Q: The target is an AraC-type arabinose-binding/dimerisation domain-containing protein from Planococcus plakortidis, perhaps one domain of it, and the binder is a minibinder of 79 residues.
Target sequence: MAMIVKTSNCLLLSTDQKKSESLWRDNPCFKFMFSLKGSMHYQSNRNDLTIAEQEFIVFNPHDGHRQLAVDDHKFLVELDAVFLKEAARAITGNDRELYFAQTSQKNPLIEQ
Starting binder: MTKEEARRFRREAYEQLSRFYEGAAERYKRLVAAIEEDEDDEDAEEEAESYEKILLLLGAAMESFAANPDEPVEVPDDD

Modelled complex:
């Protein structure tokens, strides 16, 4: 079952069911994607990506992507780009653009 | 879905988000300490910059949900 919580600026999604191919997505938001259990397989603009168990990746706004498969438990945060820019400015005092590399990273909780 | 179930899901999702934030914050602190010991550790500096951005994203998401108590909607299709 997939569960979704939304605000005007953010979406949280959790699904613990195996999923198959989706359509291509081109969203104007940041997507933090985390595999709690199993792996996730995505196609990005130029490469296939595997996000292993306990790894995460961030897609930038308008990064084209397509879900190929989700093995078990996916956790997703979608965040409006303007909202993030404003929140970051409020915290850091700087007006900067945020860009995330297209590389999966390990969950910091397990690297301790 | 009942109101109670929606509130529980929202709380659980927020708690998962908070766990990611806490882990990232702890990793960031360790990276800053490593950089203070070795100013030439370019890998640690790159990783610290990456986690700074992650913390901003996760923190903004947490703030959005703290301020806006929307009810969950089941959407079985997308991501």
């Amino acid at each position: 079952m997939a569960m979704i919580v939304k605000t005007s600026n953010c979406l949280l999604l959790s699904t613990d069911q195996k999923k198959s191919e989706s359509l291509w997505r081109d969203n104007p938001c940041f997507k933090f994607m985390f595999s709690l259990k199993g792996s996730m397989h995505y196609q990005s603009n130029r490469n296939d990506l595997t996000i292993a168990e306990q790894e995460f990746i961030v897609f930038n706004p308008h990064d084209g992507h397509r879900q190929l498969a989700v093995d078990d438990h996916k956790f997703l945060v979608e965040l409006d780009a303007v909202f993030l820019k404003e929140a970051a400015r409020a915290i850091t005092g700087n007006d900067r653009e945020l860009y995330f590399a297209q590389t999966s990273q390990k969950n910091p909780l397990i690297e301790q | 879905m009942t109101k109670e179930e929606a509130r529980r899901f929202r709380r659980e999702a927020y708690e998962q988000l908070s766990r990611f934030y806490e882990g990232a914050a702890e990793r960031y602190k360790r990276l800053v300490a490593a950089i203070e010991e070795d100013e030439d550790d370019e890998d640690a500096e790159e990783e610290a910059e990456s986690y700074e951005k992650i913390l901003l994203l996760l923190g903004a998401a947490m703030e959005s949900f703290a301020a806006n108590p929307d009810e969950p909607v089941e959407v079985p299709d997308d991501d």
Where does the binder sit?

A: Its two helices lie across a greasy face of the target. Helix 1 runs over strand residues such as Leu12, Phe34 and Phe75. Helix 2 covers Phe32, Phe56, the helical residues Phe83, Leu84 and Ile91, and the loop residues Leu98 and Phe100. The binder's C-terminal loop follows the strand around Ile4, near charged residues such as Lys6 and Glu78. All of this, outcomes included, comes from a structure prediction model, not from measurement, and real binding may differ.

Q: The first step is F20L/E22R, both in helix 1. What happens?

A: Phe20 packs on the target's Phe32, Phe34 and Phe75, while Glu22 has no steady contact. The new design is more likely to bind, by the model, so both swaps are carried forward. Leu20 gives up Phe32 but gains Leu109, and the binder's Ile54 and Leu57 now reach Phe32. A smaller side chain may let the helices share this patch better. Arg22 touches nothing steadily, so the contacts don't show its part.

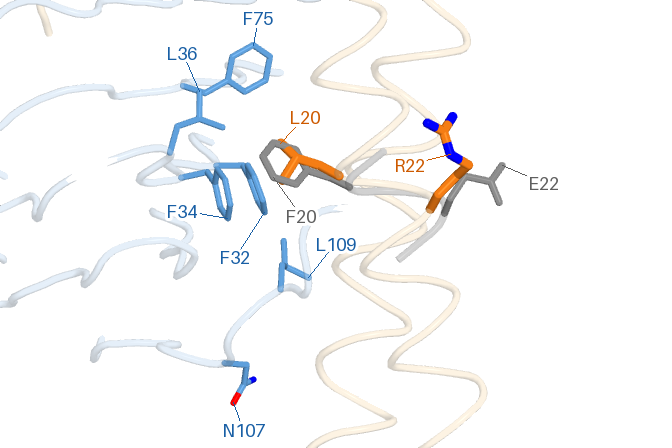
Close-up of F20L/E22R, with the old side chains gray, the new ones orange and target residues including Phe32, Phe34, Phe75 and Leu109 blue. Here and below, any dashes link polar atoms that lie close in one sampled model; the text goes by what most predictions agree on, which may be fewer bonds.

Q: Next, F9Q/R27L, towards the two ends of helix 1?

A: Phe9 packs on the target's Met3, and Arg27 only grazes Pro108. The pair scores level with the running best, which stays. Gln9 still covers Met3, and Leu27 packs more fully on Pro108. That gain is possibly too small, at the rim, to matter.

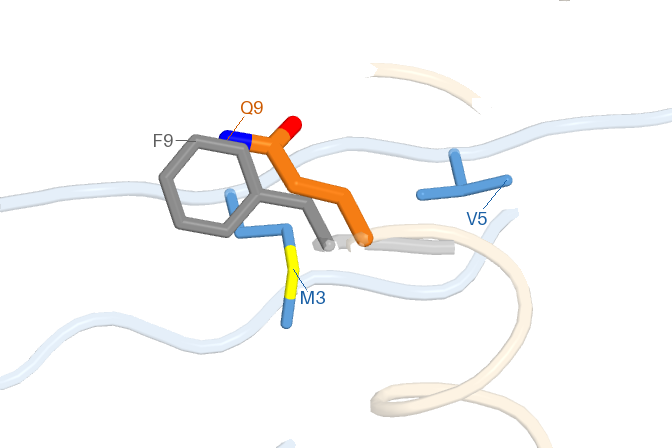
Close-up of F9Q beside the target's Met3 and Val5.

Q: And Y51L/E63L/D79N?

A: In helix 2, Tyr51 packs on the target's Phe56 and Leu109 and hydrogen-bonds to the backbone of Pro108. Glu63 makes slight contact with Ala87, and Asp79, in the end loop, has no steady partner. The modelled interface neither improves nor deteriorates overall, and the running best is kept. Leu51 retains only a light touch on Pro108, so the loss of Tyr51's contacts seems to cost little here, unless a companion swap offsets it.

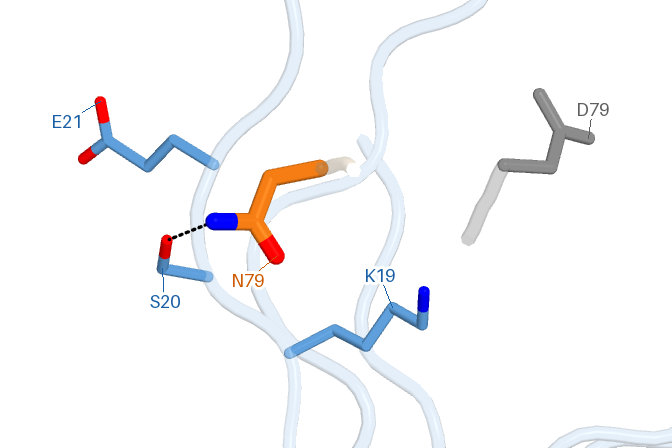
Close-up of D79N, with the old binder laid onto the new pose, near the target's Lys19, Ser20 and Glu21.

Q: What about E47K/L58G/E71R?

A: Glu47 is free of the target, Leu58 packs on Phe32, and Glu71 packs on Thr7. This step is expected to hurt badly, and it is dropped. The model no longer settles on a pose, so there are no new contacts to read. Glycine has no side chain to cover Phe32, a likely contributor, though the three swaps can't be separated.

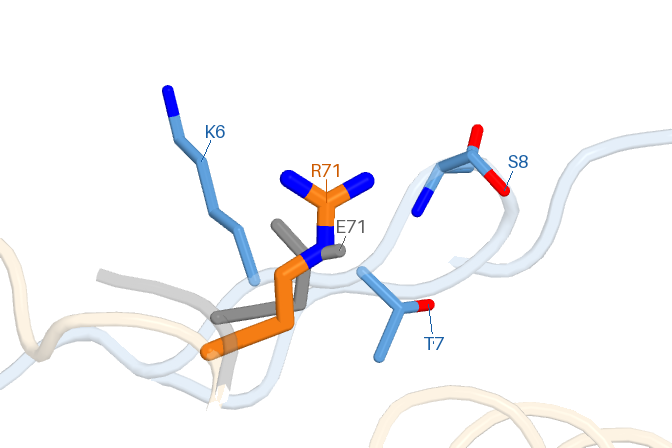
Close-up of E71R beside the target's Lys6, Thr7 and Ser8.

Q: Q16I/L56F/A60Q?

A: Gln16 packs on the target's Leu36 and Phe75. Leu56 sits among Ala88, Ile91, Thr92 and Leu98, and Ala60 lies on Phe83. The triple scores far below the running best, which stands. Again no pose is reliable. Polar Gln60 facing Phe83 is one plausible problem, but the other two swaps are equally open to suspicion.

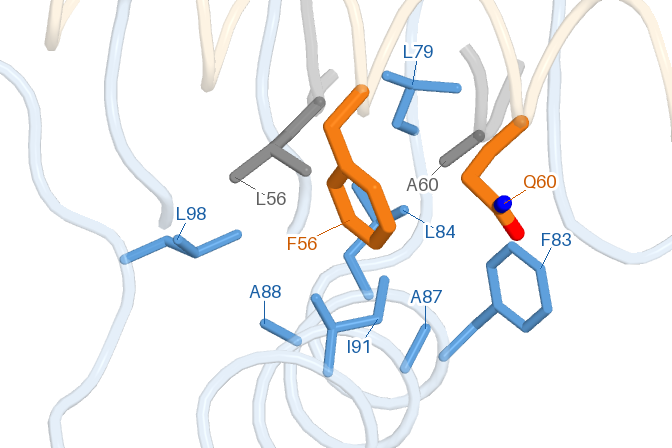
Close-up of L56F/A60Q among the target's Phe83, Leu84, Ala88, Ile91 and Leu98.

Q: Q16R/A24W, both in helix 1?

A: Gln16 has the contacts just described, and Ala24 only brushes the target's Leu109. The pair is much less likely to bind, by the model, and is set aside. Arg16 still packs on Leu36 and Phe75, and Trp24 gains Phe56 and Pro108, but the binder's Tyr51 loses Phe56. Bulky Trp24 may be displacing its neighbour, while Arg16 brings a charge to a greasy spot. Either could be to blame.

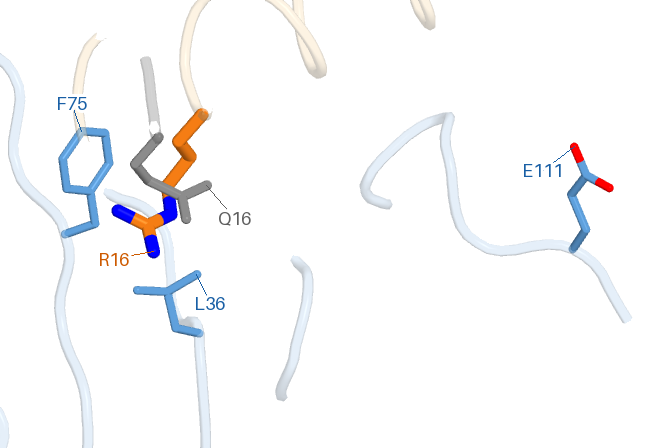
Close-up of Q16R beside the target's Leu36, Phe75 and Glu111.

Q: Q16V/A24L/V75F?

A: Gln16 and Ala24 are as before, and Val75, in the end loop, lightly touches the target's Ala2 and Met3. The modelled interface deteriorates severely, so nothing is carried forward. With no dependable pose, the contacts don't explain the result or single out a swap.

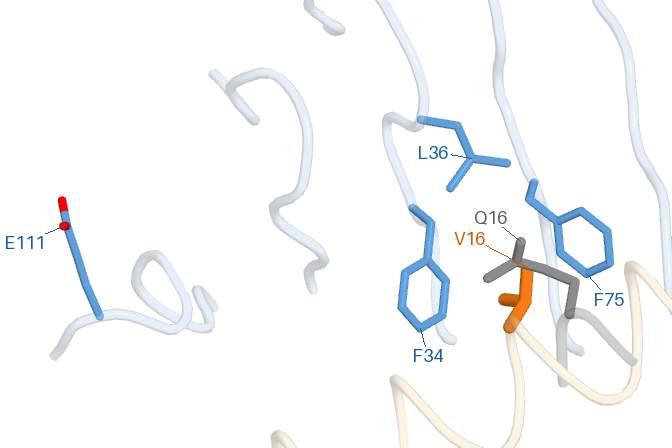
Close-up of Q16V beside the target's Phe34, Leu36, Phe75 and Glu111.

Q: E63L/S64W/F65Y, three neighbours in helix 2?

A: Glu63 grazes the target's Ala87. Ser64 hydrogen-bonds to Thr7 and packs on Phe83, while Phe65 is buried among Val5, Lys6, Thr7, Cys10 and Leu12. The result is a tie, and the running best remains. Trp64 keeps the bond to Thr7 and spreads over Asn9 and Cys10. Tyr65 adds hydrogen bonds to the backbone of Val5 and Cys10. Elsewhere, Leu56 loses Leu98 and Ala60 loses Phe83, which may cancel the gains.

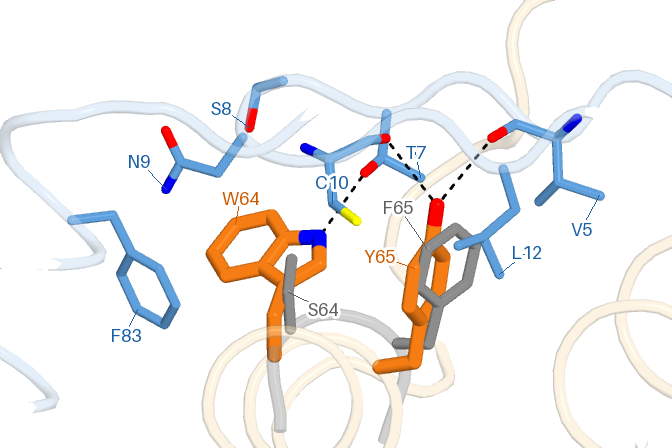
Close-up of S64W/F65Y among target residues including Val5, Thr7, Cys10 and Phe83.

Q: L17R/F65Y/V75P?

A: Leu17, in helix 1, packs on the target's Leu12 and Phe75; Phe65 and Val75 are as described. This version scores far below the running best and is rejected, with no trustworthy pose. F65Y was tolerated in the previous step, so a charged Arg17 against Leu12 and Phe75 is a likelier culprit, though V75P is not cleared.

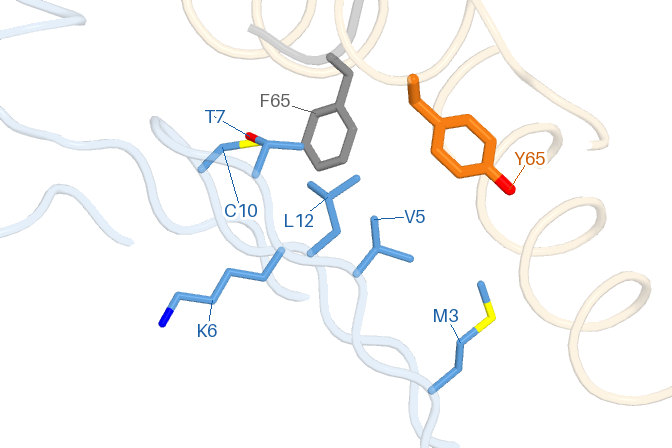
Close-up of F65Y among target residues including Val5, Lys6, Cys10 and Leu12.

Q: F9Q returns, now as F9Q/L58M/V73A?

A: Phe9 packs on the target's Met3, Leu58 on Phe32, and Val73, in the loop, on Val5. The model sees no real difference, and the running best is unchanged. Gln9 and Met58 keep their partners, while Ala73 only skims Ile4 and Val5. Met58 is about as greasy as leucine, which fits the tie.

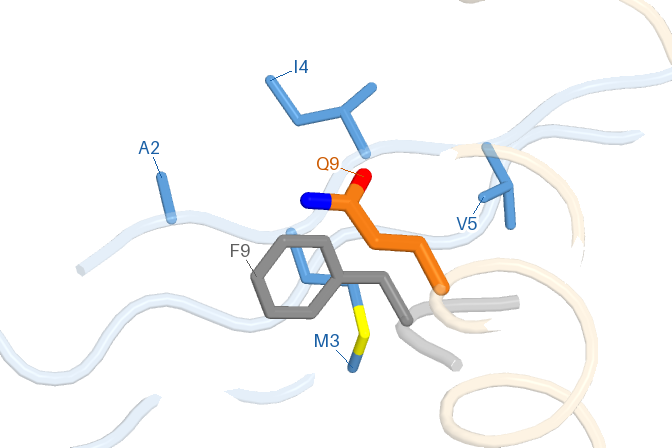
Close-up of F9Q beside the target's Ala2, Met3, Ile4 and Val5.

Q: L17M/K53I/F65Y?

A: Leu17 and Phe65 have the contacts already given. Lys53, in helix 2, packs on the target's Leu98 and Phe100 and hydrogen-bonds to the backbone of Tyr99. The step is expected to hurt a great deal, and it is discarded. No pose is firm enough to inspect. Isoleucine's side chain can't make Lys53's hydrogen bond, a reasonable suspect, but L17M may also contribute.

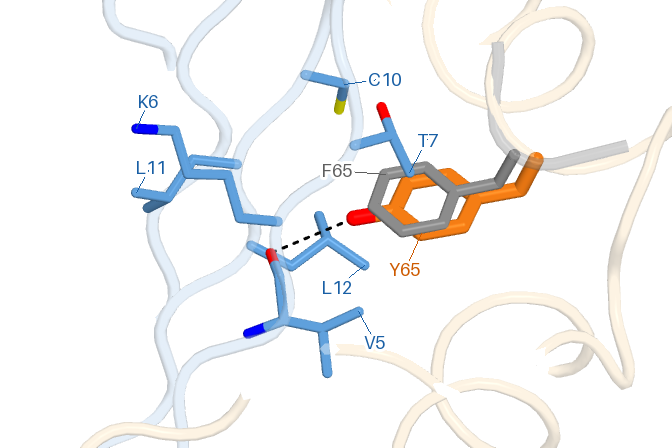
Close-up of F65Y among target residues including Val5, Lys6, Cys10 and Leu12.

Q: A13M/S50Y/D79Y, one swap in each helix and one at the C-terminus?

A: Ala13 reaches only the target's Leu12, Ser50 skims Gln105 and Asn107, and Asp79 has no steady contact. The triple scores above the running best, and all three swaps are carried forward. Met13 packs on Val5, Leu12, Leu13, Ser14 and Phe75. Tyr50 packs on Phe56 and Phe100. Tyr79 packs on Leu13 and Leu76 and hydrogen-bonds to Glu78. Larger side chains probably cover greasy surface that the old ones left open, but the gain can't be divided among them.

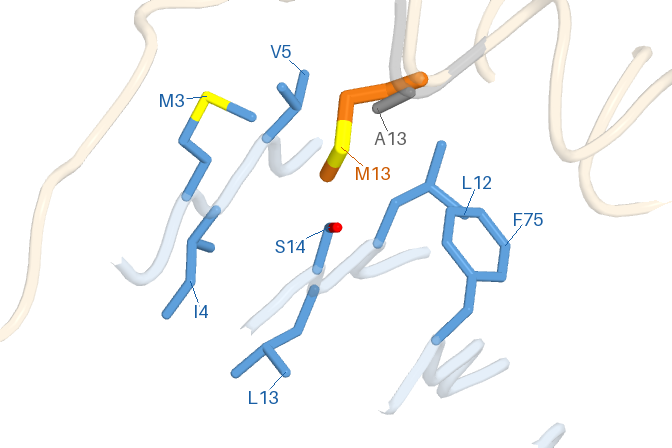
Close-up of A13M among target residues including Val5, Leu12, Leu13 and Phe75.

Q: A24G/E49P/L58F?

A: Ala24 brushes the target's Ile110, Glu49 touches nothing steadily, and Leu58 packs on Phe32. This one is less likely to bind, by the model, and the running best holds. Phe58 actually gains Phe34, Val77 and Leu79, but Leu56 loses Ala88 and Thr92. Glycine and proline both tend to weaken helices, which may outweigh the added packing.

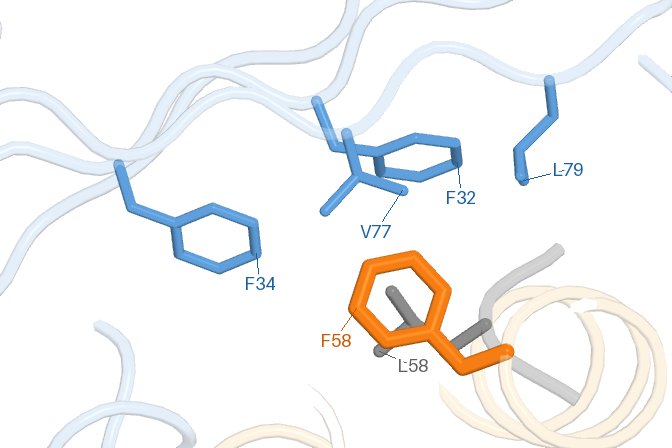
Close-up of L58F beside the target's Phe32, Phe34, Val77 and Leu79.

Q: A60V/P76D?

A: Ala60 packs on the target's Phe83, and Pro76, in the loop, on Ala2 and Ile4. The scores are level, so neither swap is adopted. Val60 extends to Leu79, Leu84 and Ala87, and Asp76 forms a backbone-to-backbone hydrogen bond with Ala2. Ser64, however, loses Phe83, perhaps offsetting some of this.

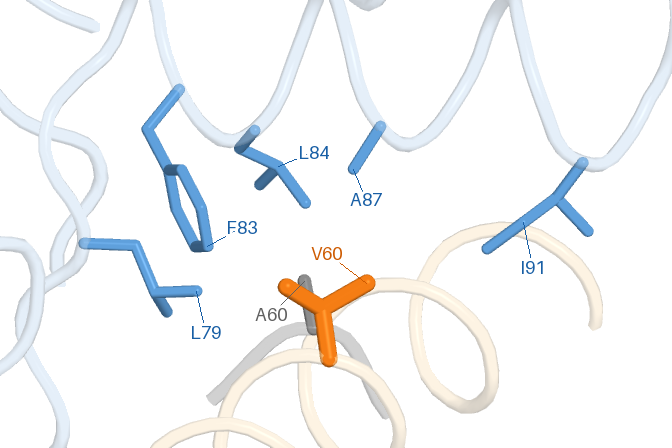
Close-up of A60V beside the target's Leu79, Phe83, Leu84, Ala87 and Ile91.

Q: E74S/D77P, also in the loop?

A: Glu74 pairs backbone to backbone with the target's Ile4 and forms a salt bridge with Lys6; Asp77 grazes Lys19. The prediction hardly moves, and the running best stays. Ser74 lacks the charge for the salt bridge and barely meets Ile4, while Pro77 still grazes Lys19. That salt bridge may therefore add little.

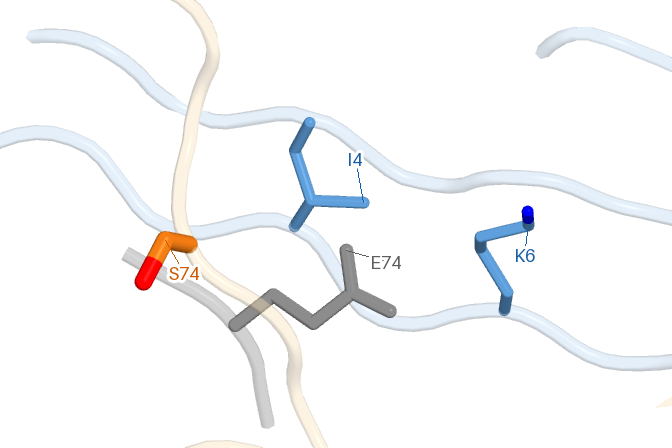
Close-up of E74S beside the target's Ile4 and Lys6.

Q: L57S/P76F/Y79W?

A: Leu57 packs on the target's Leu84 and Phe100, Pro76 on Ala2 and Ile4, and Tyr79 on Leu13 and Leu76, with its bond to Glu78. The modelled interface comes out no better and no worse, and the swaps are not kept. Ser57 loses Phe100 but meets Phe32. Trp79 gives up Glu78 for Ala2 and Lys19, still covering Leu13. Losses and gains seem to balance.

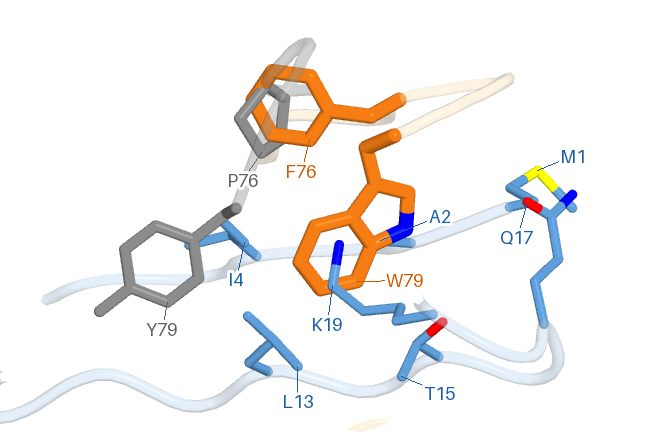
Close-up of P76F/Y79W, with the old binder laid onto the new pose, near target residues including Ala2, Ile4, Leu13 and Lys19.

Q: M13K/Y50W?

A: Met13 lies across the target's Val5, Leu12, Leu13, Ser14 and Phe75, and Tyr50 on Phe56 and Phe100. The pair scores below the running best and goes no further. Lys13 gains a hydrogen bond to Ser14 but loses Leu13 and Phe75; Trp50 keeps both its partners. A charge on this greasy patch is the likelier cost, though the swaps were not tested apart.

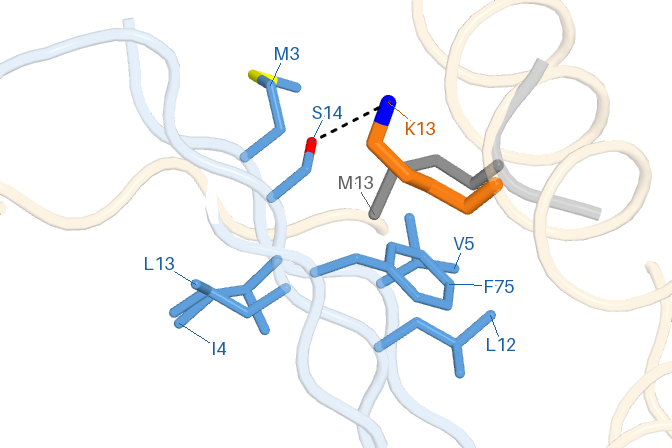
Close-up of M13K among target residues including Val5, Leu12, Leu13, Ser14 and Phe75.

Q: Y51M/A61L, in helix 2?

A: Tyr51 packs on the target's Phe56 and hydrogen-bonds to the backbone of Leu109, while Ala61 skims Cys10, Val77 and Leu79. The step is expected to hurt badly, and the running best survives. Met51 has only faint contact with Phe56 and Leu109. Leu61 packs on Cys10, Leu12 and Val77, yet Ile54 loses Phe32 and Phe65 loses Lys6. Leu61 may be too large for a tight spot.

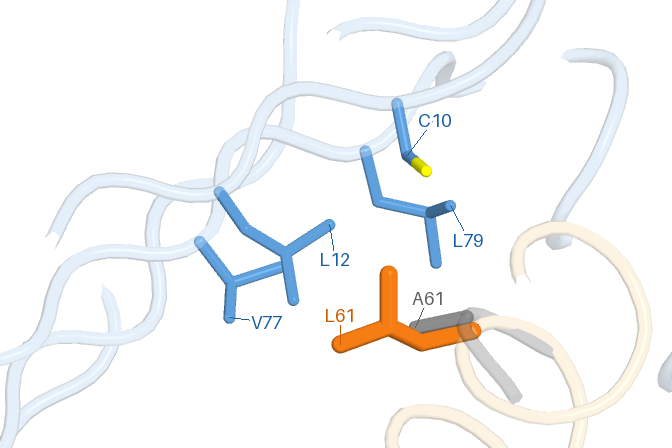
Close-up of A61L beside the target's Cys10, Leu12, Val77 and Leu79.

Q: Which design finishes best, and how does it compare with the start?

A: It is the starting binder with F20L/E22R and A13M/S50Y/D79Y, and it scores far above the start, with a confidently predicted interface.
Final binder: MTKEEARRFRREMYEQLSRLYRGAAERYKRLVAAIEEDEDDEDAEEEAEYYEKILLLLGAAMESFAANPDEPVEVPDDY

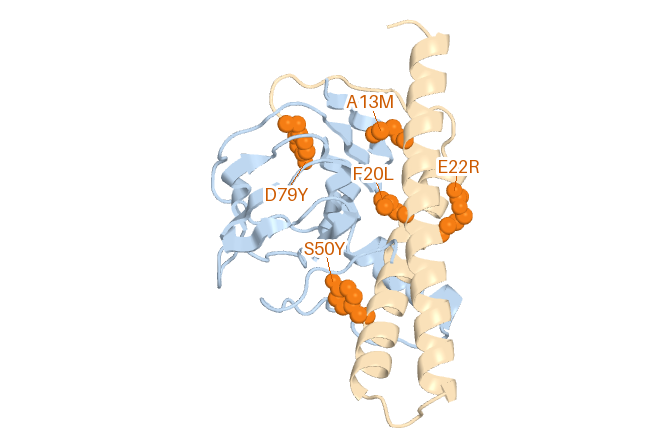
The whole final complex, target pale blue and binder pale orange, with the side chains that differ from the start as orange spheres.

Q: So what does this target want from a binder?

A: The predictions favor greasy side chains of fitted size along both helices. In helix 1, that means methionine at 13 and leucine at 17 and 20, over Leu12, Phe34 and Phe75. Lysine at 13 and arginine at 17 both appear in losing steps. Gln16 is best left alone: isoleucine, valine and arginine all accompany large losses, though never as lone swaps. Ala24 also has no successful replacement.

In helix 2, leucine is favored at 56, and leucine or methionine at 58. Tyr50 suits the aromatic pair Phe56 and Phe100, and Lys53 combines packing with a hydrogen bond to the backbone of Tyr99. Position 60 accepts alanine or valine, 61 probably needs to stay small, and 65 can hold phenylalanine or, in one level step, tyrosine. Tyr51 is unsettled: leucine comes with a tie, methionine with a large loss.

At the C-terminus, an aromatic at 79 covers Leu13, while 74, 76 and 77 look forgiving. The things to avoid are charge against the greasy patch, helix-weakening glycine or proline, and bulk where the fit is already close. Because most swaps were tried in company, these are leanings rather than rules.